User: How does this 77-residue minibinder sit on its target, the Omegavirus head-to-tail stopper?

Target: MSATTKTADKLTIGDVVLHYGMRLVIDQPIAVRDGKTAGAVYSTRARIANWDELVAEAGDDVASRVGNSVAAFVVNSARAAMHRGQDAEPRWTVQGNHRATYRIEA

Starting binder: MSEDELEELYRLASDAEKKDSDRKKIKKVIKLAEKVLREELGDDADQDVELIRYEAEKDPKKGFRMIRNIIKEEFMS

Here is the predicted structure of the unmutated complex.
């Protein structure tokens, strides 16, 4: 079973985007705006479905602000967003124009 | 005009990826990337800029590669 890809303009609610070790579930409408050079830019604030896995992977690196893993960076970033009231749960923005491609979990 | 800025950022990031860059050049390229990404993505650019800065602090060449790839794959190709 092979993974599929989609361009940003074809992403739909229910898609699970694979990005930086995150499984990002698109569960909110995709906003479209006009970028200056890029043309239409598609954006949505996706849910981090494998949050517990990322927290475990980050381990002691989360305790260090200069951690050495992408997992630690993602966990720290998402926690900061929740702390400042941006999100009620761990989230990450998926965005790009019609040329941006994403690996979609089958 | 914005296309010229995208091309300039792409070339700066590509050149910086190939060389050992000092702290001034690293900060300059990241600042230009922030400007360009904010113009194209608005407030949503902060996530990308933060990730770029994170990678560049650990390995400047990875940061520059990330900038180059974002520009090429999302805005120029």
């Amino acid at each position: 079973m092979s993974a599929t890809t989609k361009t940003a303009d074809k992403l739909t609610i229910g898609d699970v985007v694979l990005h930086y070790g995150m499984r990002l579930v698109i569960d909110q409408p995709i906003a479209v705006r006009d970028g200056k050079t890029a043309g239409a830019v598609y954006s949505t604030r996706a849910r981090i479905a494998n949050w517990d896995e990322l927290v475990a992977e980050a381990g002691d690196d989360v305790a260090s602000r200069v951690g050495n893993s992408v997992a630690a960076f993602v966990v720290n970033s998402a926690r900061a967003a929740m702390h400042r009231g941006q999100d009620a749960e761990p989230r990450w923005t998926v965005q790009g124009n019609h040329r941006a491609t994403y690996r979609i979990e089958a | 005009m914005s296309e010229d800025e995208l091309e300039e950022l792409y070339r700066l990031a590509s050149d910086a990826e190939k060389k050992d860059s000092d702290r001034k050049k690293i900060k300059k390229v990241i600042k230009l990337a922030e400007k360009v990404l904010r113009e194209e993505l608005g407030d949503d650019a902060d996530q990308d800029v933060e990730l770029i800065r994170y990678e560049a602090e650990k390995d400047p060449k990875k940061g520059f590669r990330m900038i180059r790839n974002i520009i090429k794959e999302e805005f120029m190709s």

Model: It has no reliably predicted position on the target. All structures and binding outcomes here are computed, and none comes from an assay.

User: Is binding gained or reduced by mutating binder Tyr54 to Phe, Glu55 to Val and Lys58 to Tyr?

Model: Gained, by a large predicted margin, making this the baseline. The binder now docks, with Phe54 in helix 3 against target Phe73 and Tyr58 against target Val66; Val55 has no consistent partner. A less charged helix face plausibly suits this hydrophobic patch, though no single mutation can take the credit.

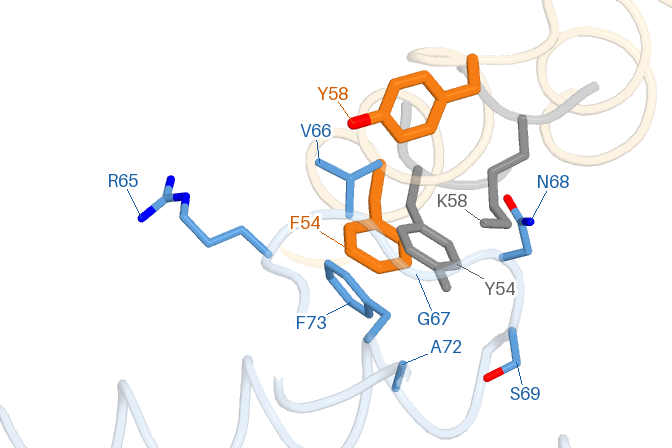
Tyr54 to Phe and Lys58 to Tyr near target Val66 and Phe73, with old side chains gray, new ones orange and target residues blue. Only one of the repeated predictions is pictured each time, with dashes for its possible hydrogen bonds; a bond that most other predictions lack is treated as absent in the text.

User: Are Lys25 to Glu, Glu40 to Asn and Asp44 to Gly beneficial?

Model: No, they are predicted to be very detrimental, leaving no dependable pose. In the baseline, Lys25 lacks a steady contact, Glu40 in helix 2 hydrogen-bonds to the target's Lys36–Ala38 loop, and Asp44 in helix 3 bonds to target Ser43 and Gln95. Glycine removes a bonding side chain and may loosen the helix.

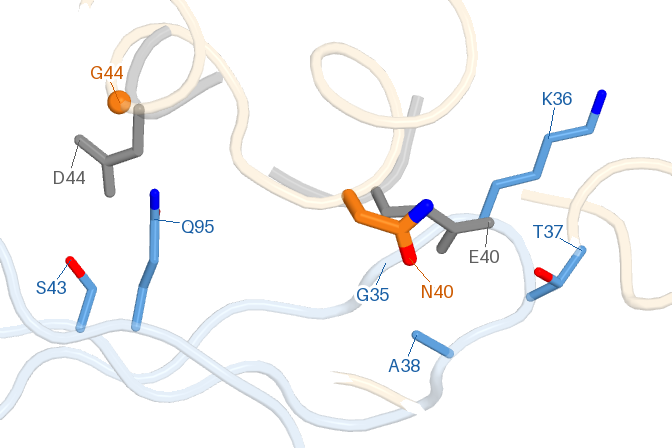
Glu40 to Asn and Asp44 to Gly, overlaid on the baseline pose near target Thr37, Ser43 and Gln95.

User: Should I prioritize Glu40 to Asn and Asp44 to Gly with Glu74 to Ala?

Model: No, predicted binding falls steeply, and docking is again uncertain. Glu74 in helix 4 ordinarily rests against target Gln95 and pairs backbones with target Asn97. The two mutations shared with the previous round are suspects, but these rounds cannot separate them.

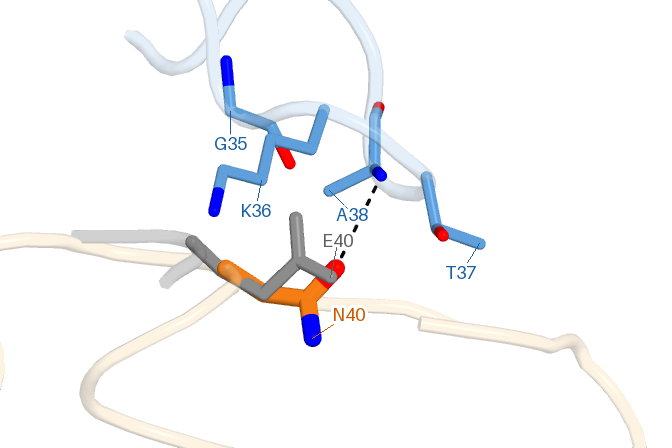
Glu40 to Asn beside target Gly35 through Ala38.

User: With Glu3 to Asp and Phe75 to Gly, my colleague expects poorer binding. Is that true?

Model: Yes, predicted binding is far poorer, with no settled placement. Baseline Glu3 forms a salt bridge with target Arg99, and Phe75 in helix 4 lies against target Ala38 and Asn97. Shortening the acid and deleting the ring could weaken both attachments.

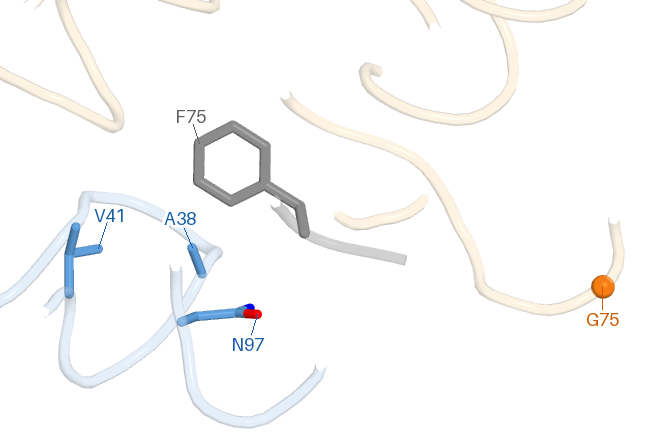
Phe75 to Gly, overlaid on the baseline pose near target Ala38 and Asn97.

User: Do Gly63 to Ala and Met76 to Leu raise or reduce binding?

Model: They greatly reduce predicted binding, and the pose becomes unreliable. Both sit in helix 4, where Gly63 has no regular target partner and Met76 only grazes target Arg99, so the contacts don't explain the loss.

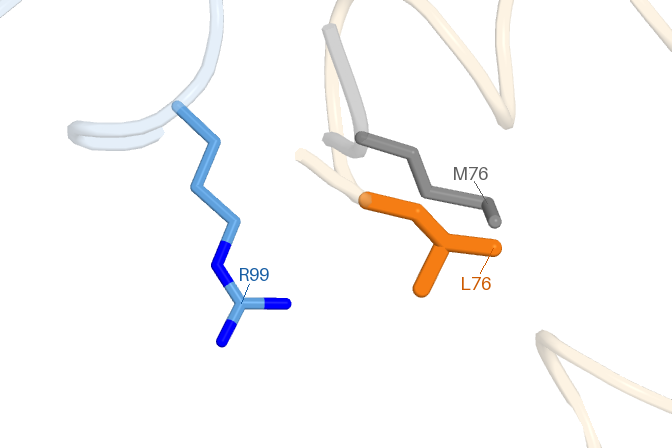
Met76 to Leu, overlaid on the baseline pose beside target Arg99.

User: Can Phe54 to Leu and Phe75 to Ile be considered helpful?

Model: No, they are very harmful to modelled binding, and no clear pose remains. The baseline rings meet target Phe73 and target Ala38 and Asn97, respectively. Both replacements are hydrophobic, suggesting that size or flatness matters at one site or both.

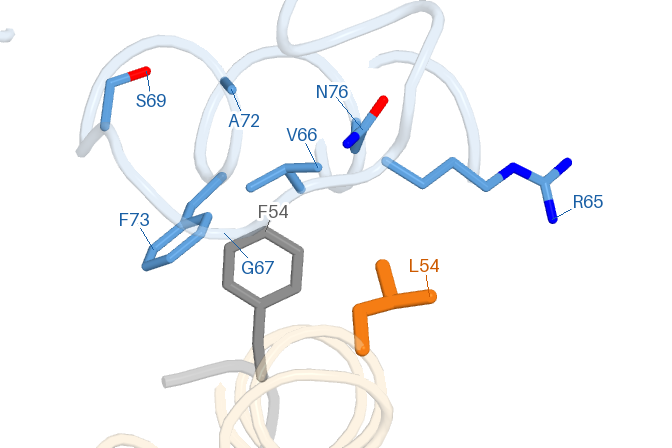
Phe54 to Leu near target Ala72 and Phe73.

User: Is Asp48 to Ser with Leu51 to Phe worth prioritizing?

Model: No, expected binding drops sharply, without a trustworthy pose. In helix 3, Asp48 normally hydrogen-bonds to target Gln95, while Leu51 nestles against target Tyr20 and Phe73. Serine may fall short, or phenylalanine may crowd its aromatic neighbors.

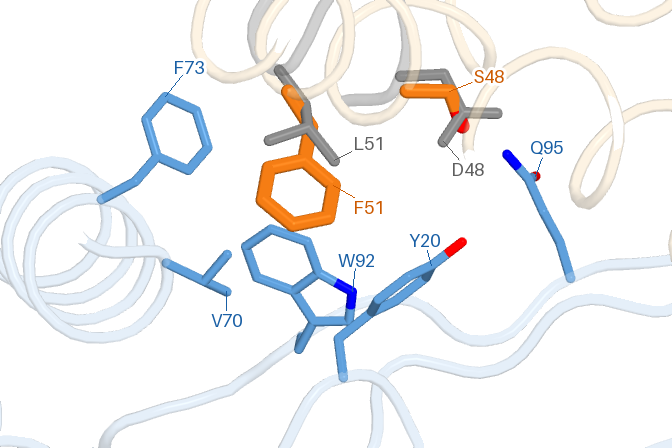
Asp48 to Ser and Leu51 to Phe near target Tyr20, Phe73 and Gln95.

User: For Glu3 to Gln and Leu41 to Ile, my colleague suspects weaker binding. Your opinion?

Model: The prediction agrees: much weaker. Position 3 trades its salt bridge with target Arg99 for a hydrogen bond. Ile41 in helix 2 still touches target Gln95 and adds a backbone bond to target Arg33, but the binder shifts and its Glu39 releases target Lys36. The lost charge pairs may outweigh the new contacts.

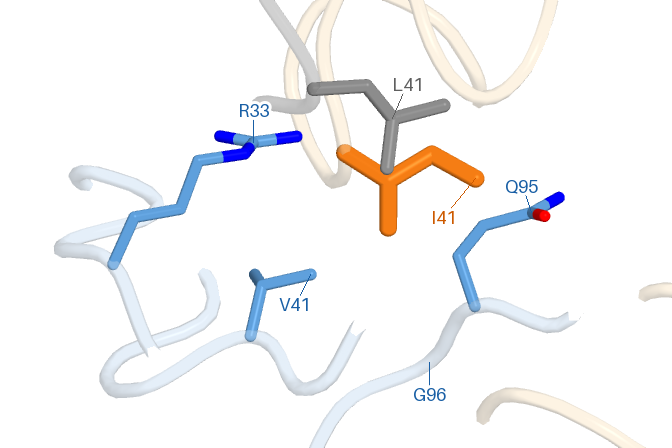
Leu41 to Ile near target Arg33 and Gln95.

User: Is binding gained or lost with Leu6 to Val, Glu50 to Arg and Tyr58 to Phe?

Model: Much of the predicted binding is lost, along with a definite pose. In the baseline, Leu6 in helix 1 brushes target Thr37 and Ala38, Glu50 leans on target Phe73, and Tyr58 meets target Val66. Valine's branching, the charge reversal or the missing hydroxyl could each contribute.

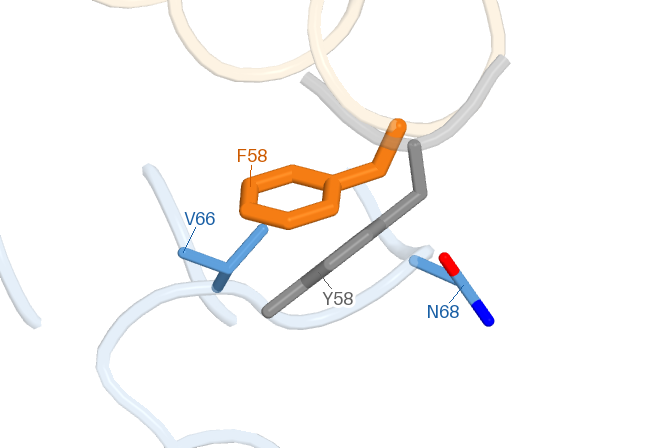
Tyr58 to Phe, overlaid on the baseline pose near target Val66 and Asn68.

User: Do Val29 to Leu and Met76 to Leu benefit engagement?

Model: Yes, predicted binding improves, and this becomes the baseline. Position 29 in helix 2 still lacks a steady partner, and position 76 still grazes target Arg99, while binder Phe54 gains contact with target Asn68. Better internal packing is one possibility. Leu76's acceptance here casts suspicion on Ala63 in the earlier pairing.

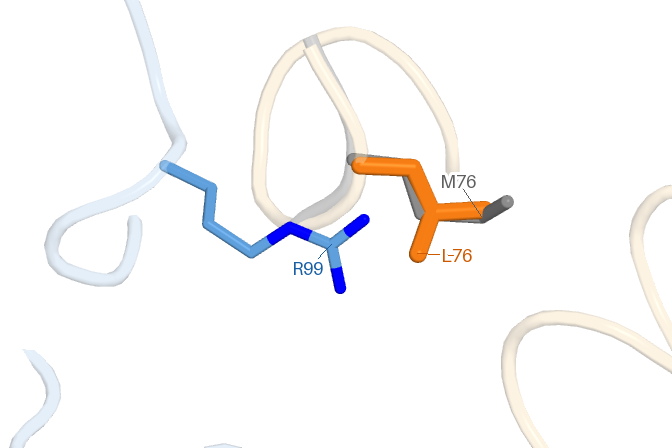
Met76 to Leu beside target Arg99.

User: Should I favor Leu6 to Trp, Glu40 to Ala, Phe54 to Met and Phe75 to Trp?

Model: No, computed binding falls heavily and docking becomes uncertain. Baseline Leu6, Glu40 and Phe75 converge on target Ala38, where tryptophans may not fit and alanine cannot supply side-chain hydrogen bonds. Met54 also removes the ring facing target Phe73.

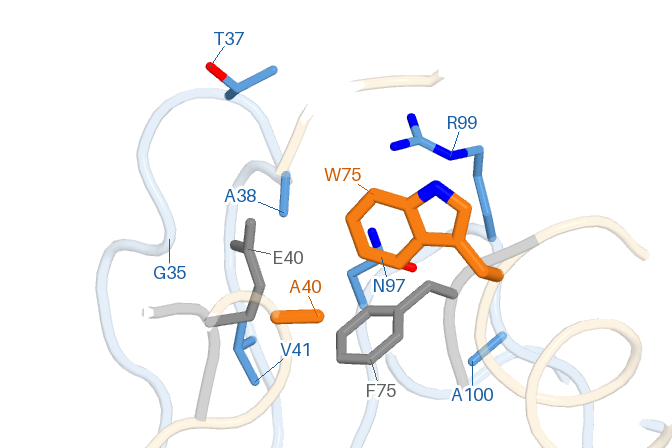
Glu40 to Ala and Phe75 to Trp near target Thr37, Ala38 and Asn97.

User: Would Glu74 to Tyr with Phe75 to Ile bind more poorly, as my colleague believes?

Model: Yes, far more poorly in the prediction. Tyr74 keeps a backbone bond to target Asn97 but leaves target Gln95 for Ala100. Ile75 gives up the ring's packing and merely skims target Thr37 and Arg99. Every replacement of Phe75 so far accompanies a loss, though never as the sole mutation.

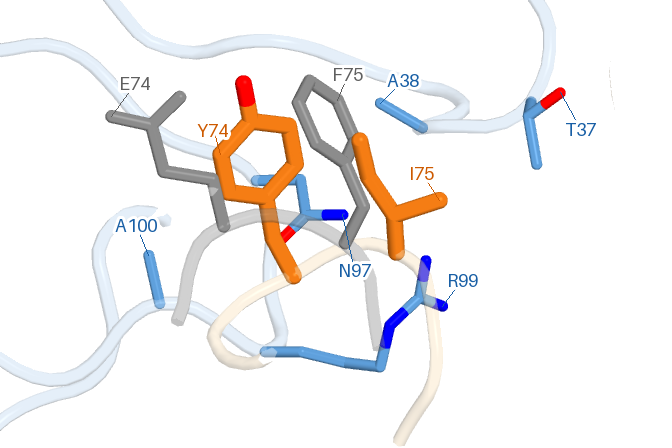
Glu74 to Tyr and Phe75 to Ile near target Ala38, Asn97 and Ala100, with the old binder overlaid on the new pose.

User: Is binding gained or reduced with Ser2 to Glu and Glu40 to Asn?

Model: Gained, as modelled, and both carry forward. Position 2 has no stable contact either way. Asn40 preserves the hydrogen bonds to the target's Lys36–Ala38 backbone, and its packing moves from target Lys36 and Thr37 to Gly35 and Ala38. Binder Asp4 and Leu6 now meet target Thr37, so the shorter amide may draw the loop closer. This points toward Gly44 as the earlier liability.

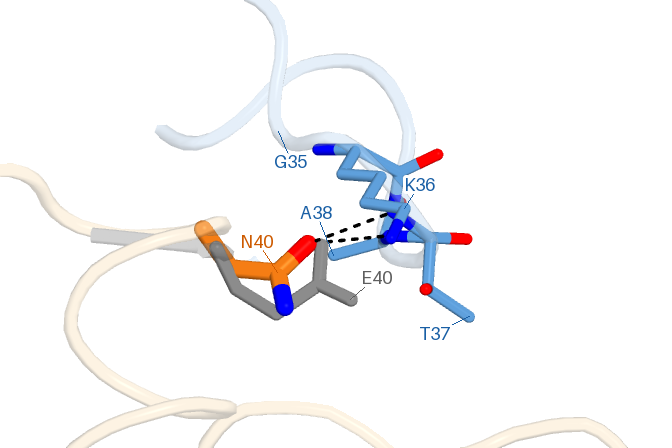
Glu40 to Asn against target Gly35 through Ala38.

User: Are Asn40 to Gly, Asp44 to Glu, Glu74 to Met and Ser77 to Ala advantageous?

Model: No, they lower predicted binding. The binder shifts: Gly40 leaves its target loop for target Asn97, Glu44 loses the bond to target Ser43, and Met74 moves to target His19, Thr101 and Tyr102. Terminal position 77 remains peripheral. The new contacts apparently fail to replace the grip on the loop.

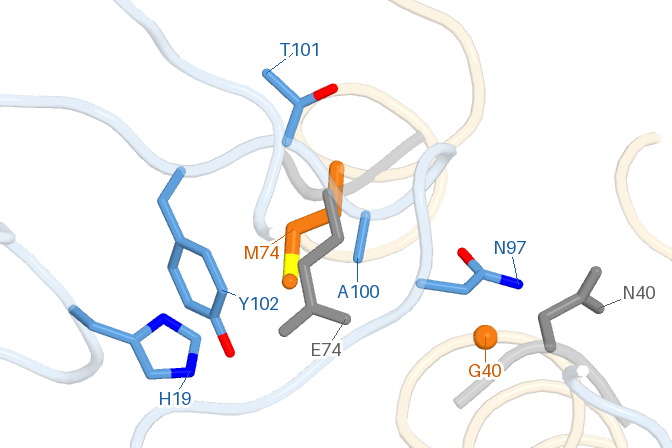
Asn40 to Gly and Glu74 to Met near target His19, Asn97 and Tyr102, with the old binder overlaid on the new pose.

User: Should I prioritize Asp4 to Asn, Ile26 to Ala, Val55 to Leu and Glu73 to Asp?

Model: Yes, predicted binding rises, giving a new baseline. Where Val55 only brushes target Asn68, the longer Leu55 settles against target Ser69, which may help. Asn4 retains contact with target Thr37, position 26 still has no steady partner, and Asp73 loses a hydrogen bond to target Tyr20. The gain belongs to the set.

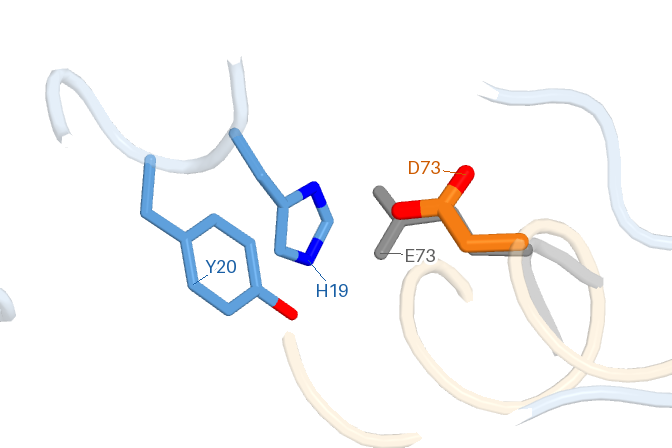
Glu73 to Asp near target His19 and Tyr20.

User: With Glu39 to Asp, Gln47 to Phe, Glu74 to Asn and Ser77 to Trp, my colleague anticipates weaker binding. Do you?

Model: Yes, it is predicted to be much weaker. Gln47 in helix 3 hydrogen-bonds to target Arg45 and Thr93 and lies against target Trp92, whereas Phe47 only leans on that arginine. Trp77 loses serine's bonds to the target backbone at Arg99 and Thr101. Asp39 still holds target Lys36, and Asn74 target Asn97, so the lost bonds at 47 and 77 seem likelier causes.

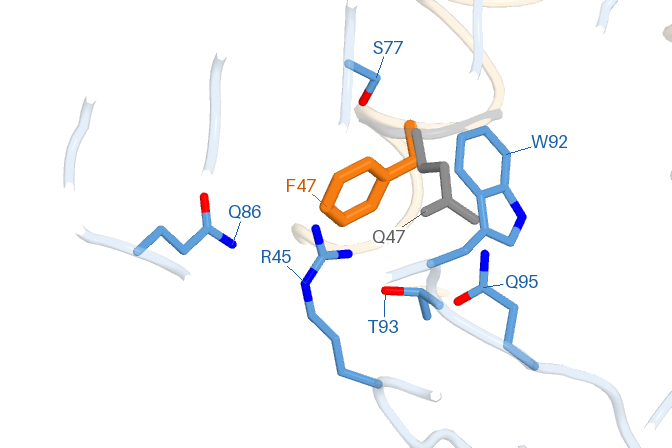
Gln47 to Phe near target Arg45, Trp92 and Thr93.

User: Do Gly42 to Ala and Glu57 to Val increase or reduce binding?

Model: They reduce it severely in the prediction, leaving no convincing pose. Gly42 scarcely reaches target Arg33, and Glu57 only skims target Asn68, so contacts explain little. The binder's turn between helices 2 and 3 may need glycine's flexibility.

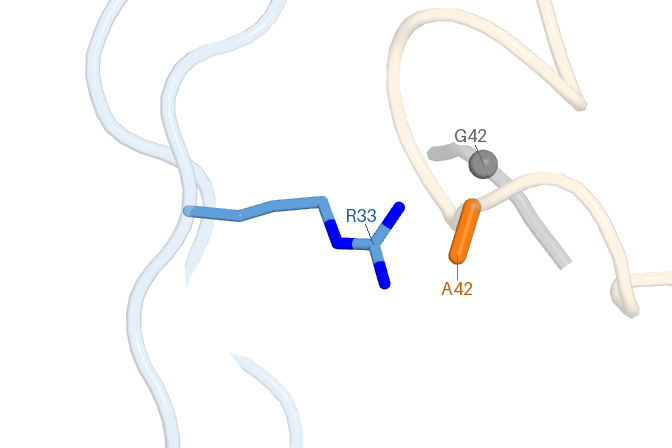
Gly42 to Ala, overlaid on the baseline pose beside target Arg33.

User: Can Gln47 to Asn and Glu50 to Ala be regarded as beneficial?

Model: No, they are predicted to be strongly detrimental. Asn47 still touches target Trp92 but loses the bonds to target Arg45 and Thr93, suggesting that reach matters alongside polarity. Ala50 stays against target Phe73, while binder Phe54 and Leu55 lose contacts nearby.

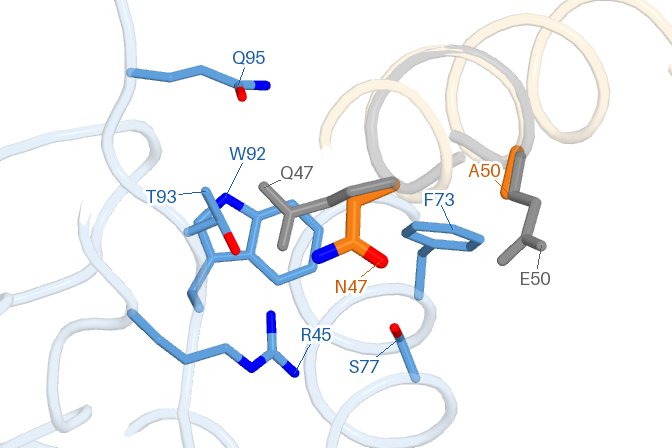
Gln47 to Asn and Glu50 to Ala near target Arg45, Phe73 and Trp92.

User: Which design is best overall?

Model: The baseline from round fifteen, predicted to bind far better than the start. It carries Glu2, Asn4, Ala26, Leu29, Asn40, Phe54, Leu55, Tyr58, Asp73 and Leu76.

Final binder: MEENELEELYRLASDAEKKDSDRKKAKKLIKLAEKVLRENLGDDADQDVELIRFLAEYDPKKGFRMIRNIIKDEFLS

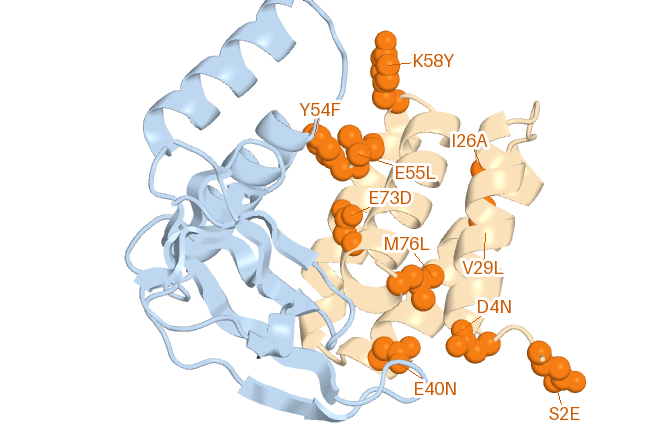
The final complex, with the target pale blue, the binder pale orange and side chains that differ from the start as orange spheres.

User: What does this target want from a binder?

Model: The predictions favor a hydrophobic helix face, with Leu51, Phe54, Leu55 and Tyr58 covering target Tyr20 and the target's Val66–Phe73 stretch. Beside it, they favor polar side chains of suitable length: Asp44 for target Ser43, Gln47 for target Arg45 and Thr93, and Asp48 for target Gln95. The target's Lys36 loop suits an acid at binder position 39 and a hydrogen-bonding Asn40, while Phe75 spans target Ala38 and Asn97, and Glu74 and Ser77 bond to the nearby target backbone.

They disfavor glycine at binder positions 40 or 44, replacing Gly42 or Gln47, extra bulk at 51, and exchanging Phe54 or Phe75. Since every round combines mutations, these single-position preferences remain inferences.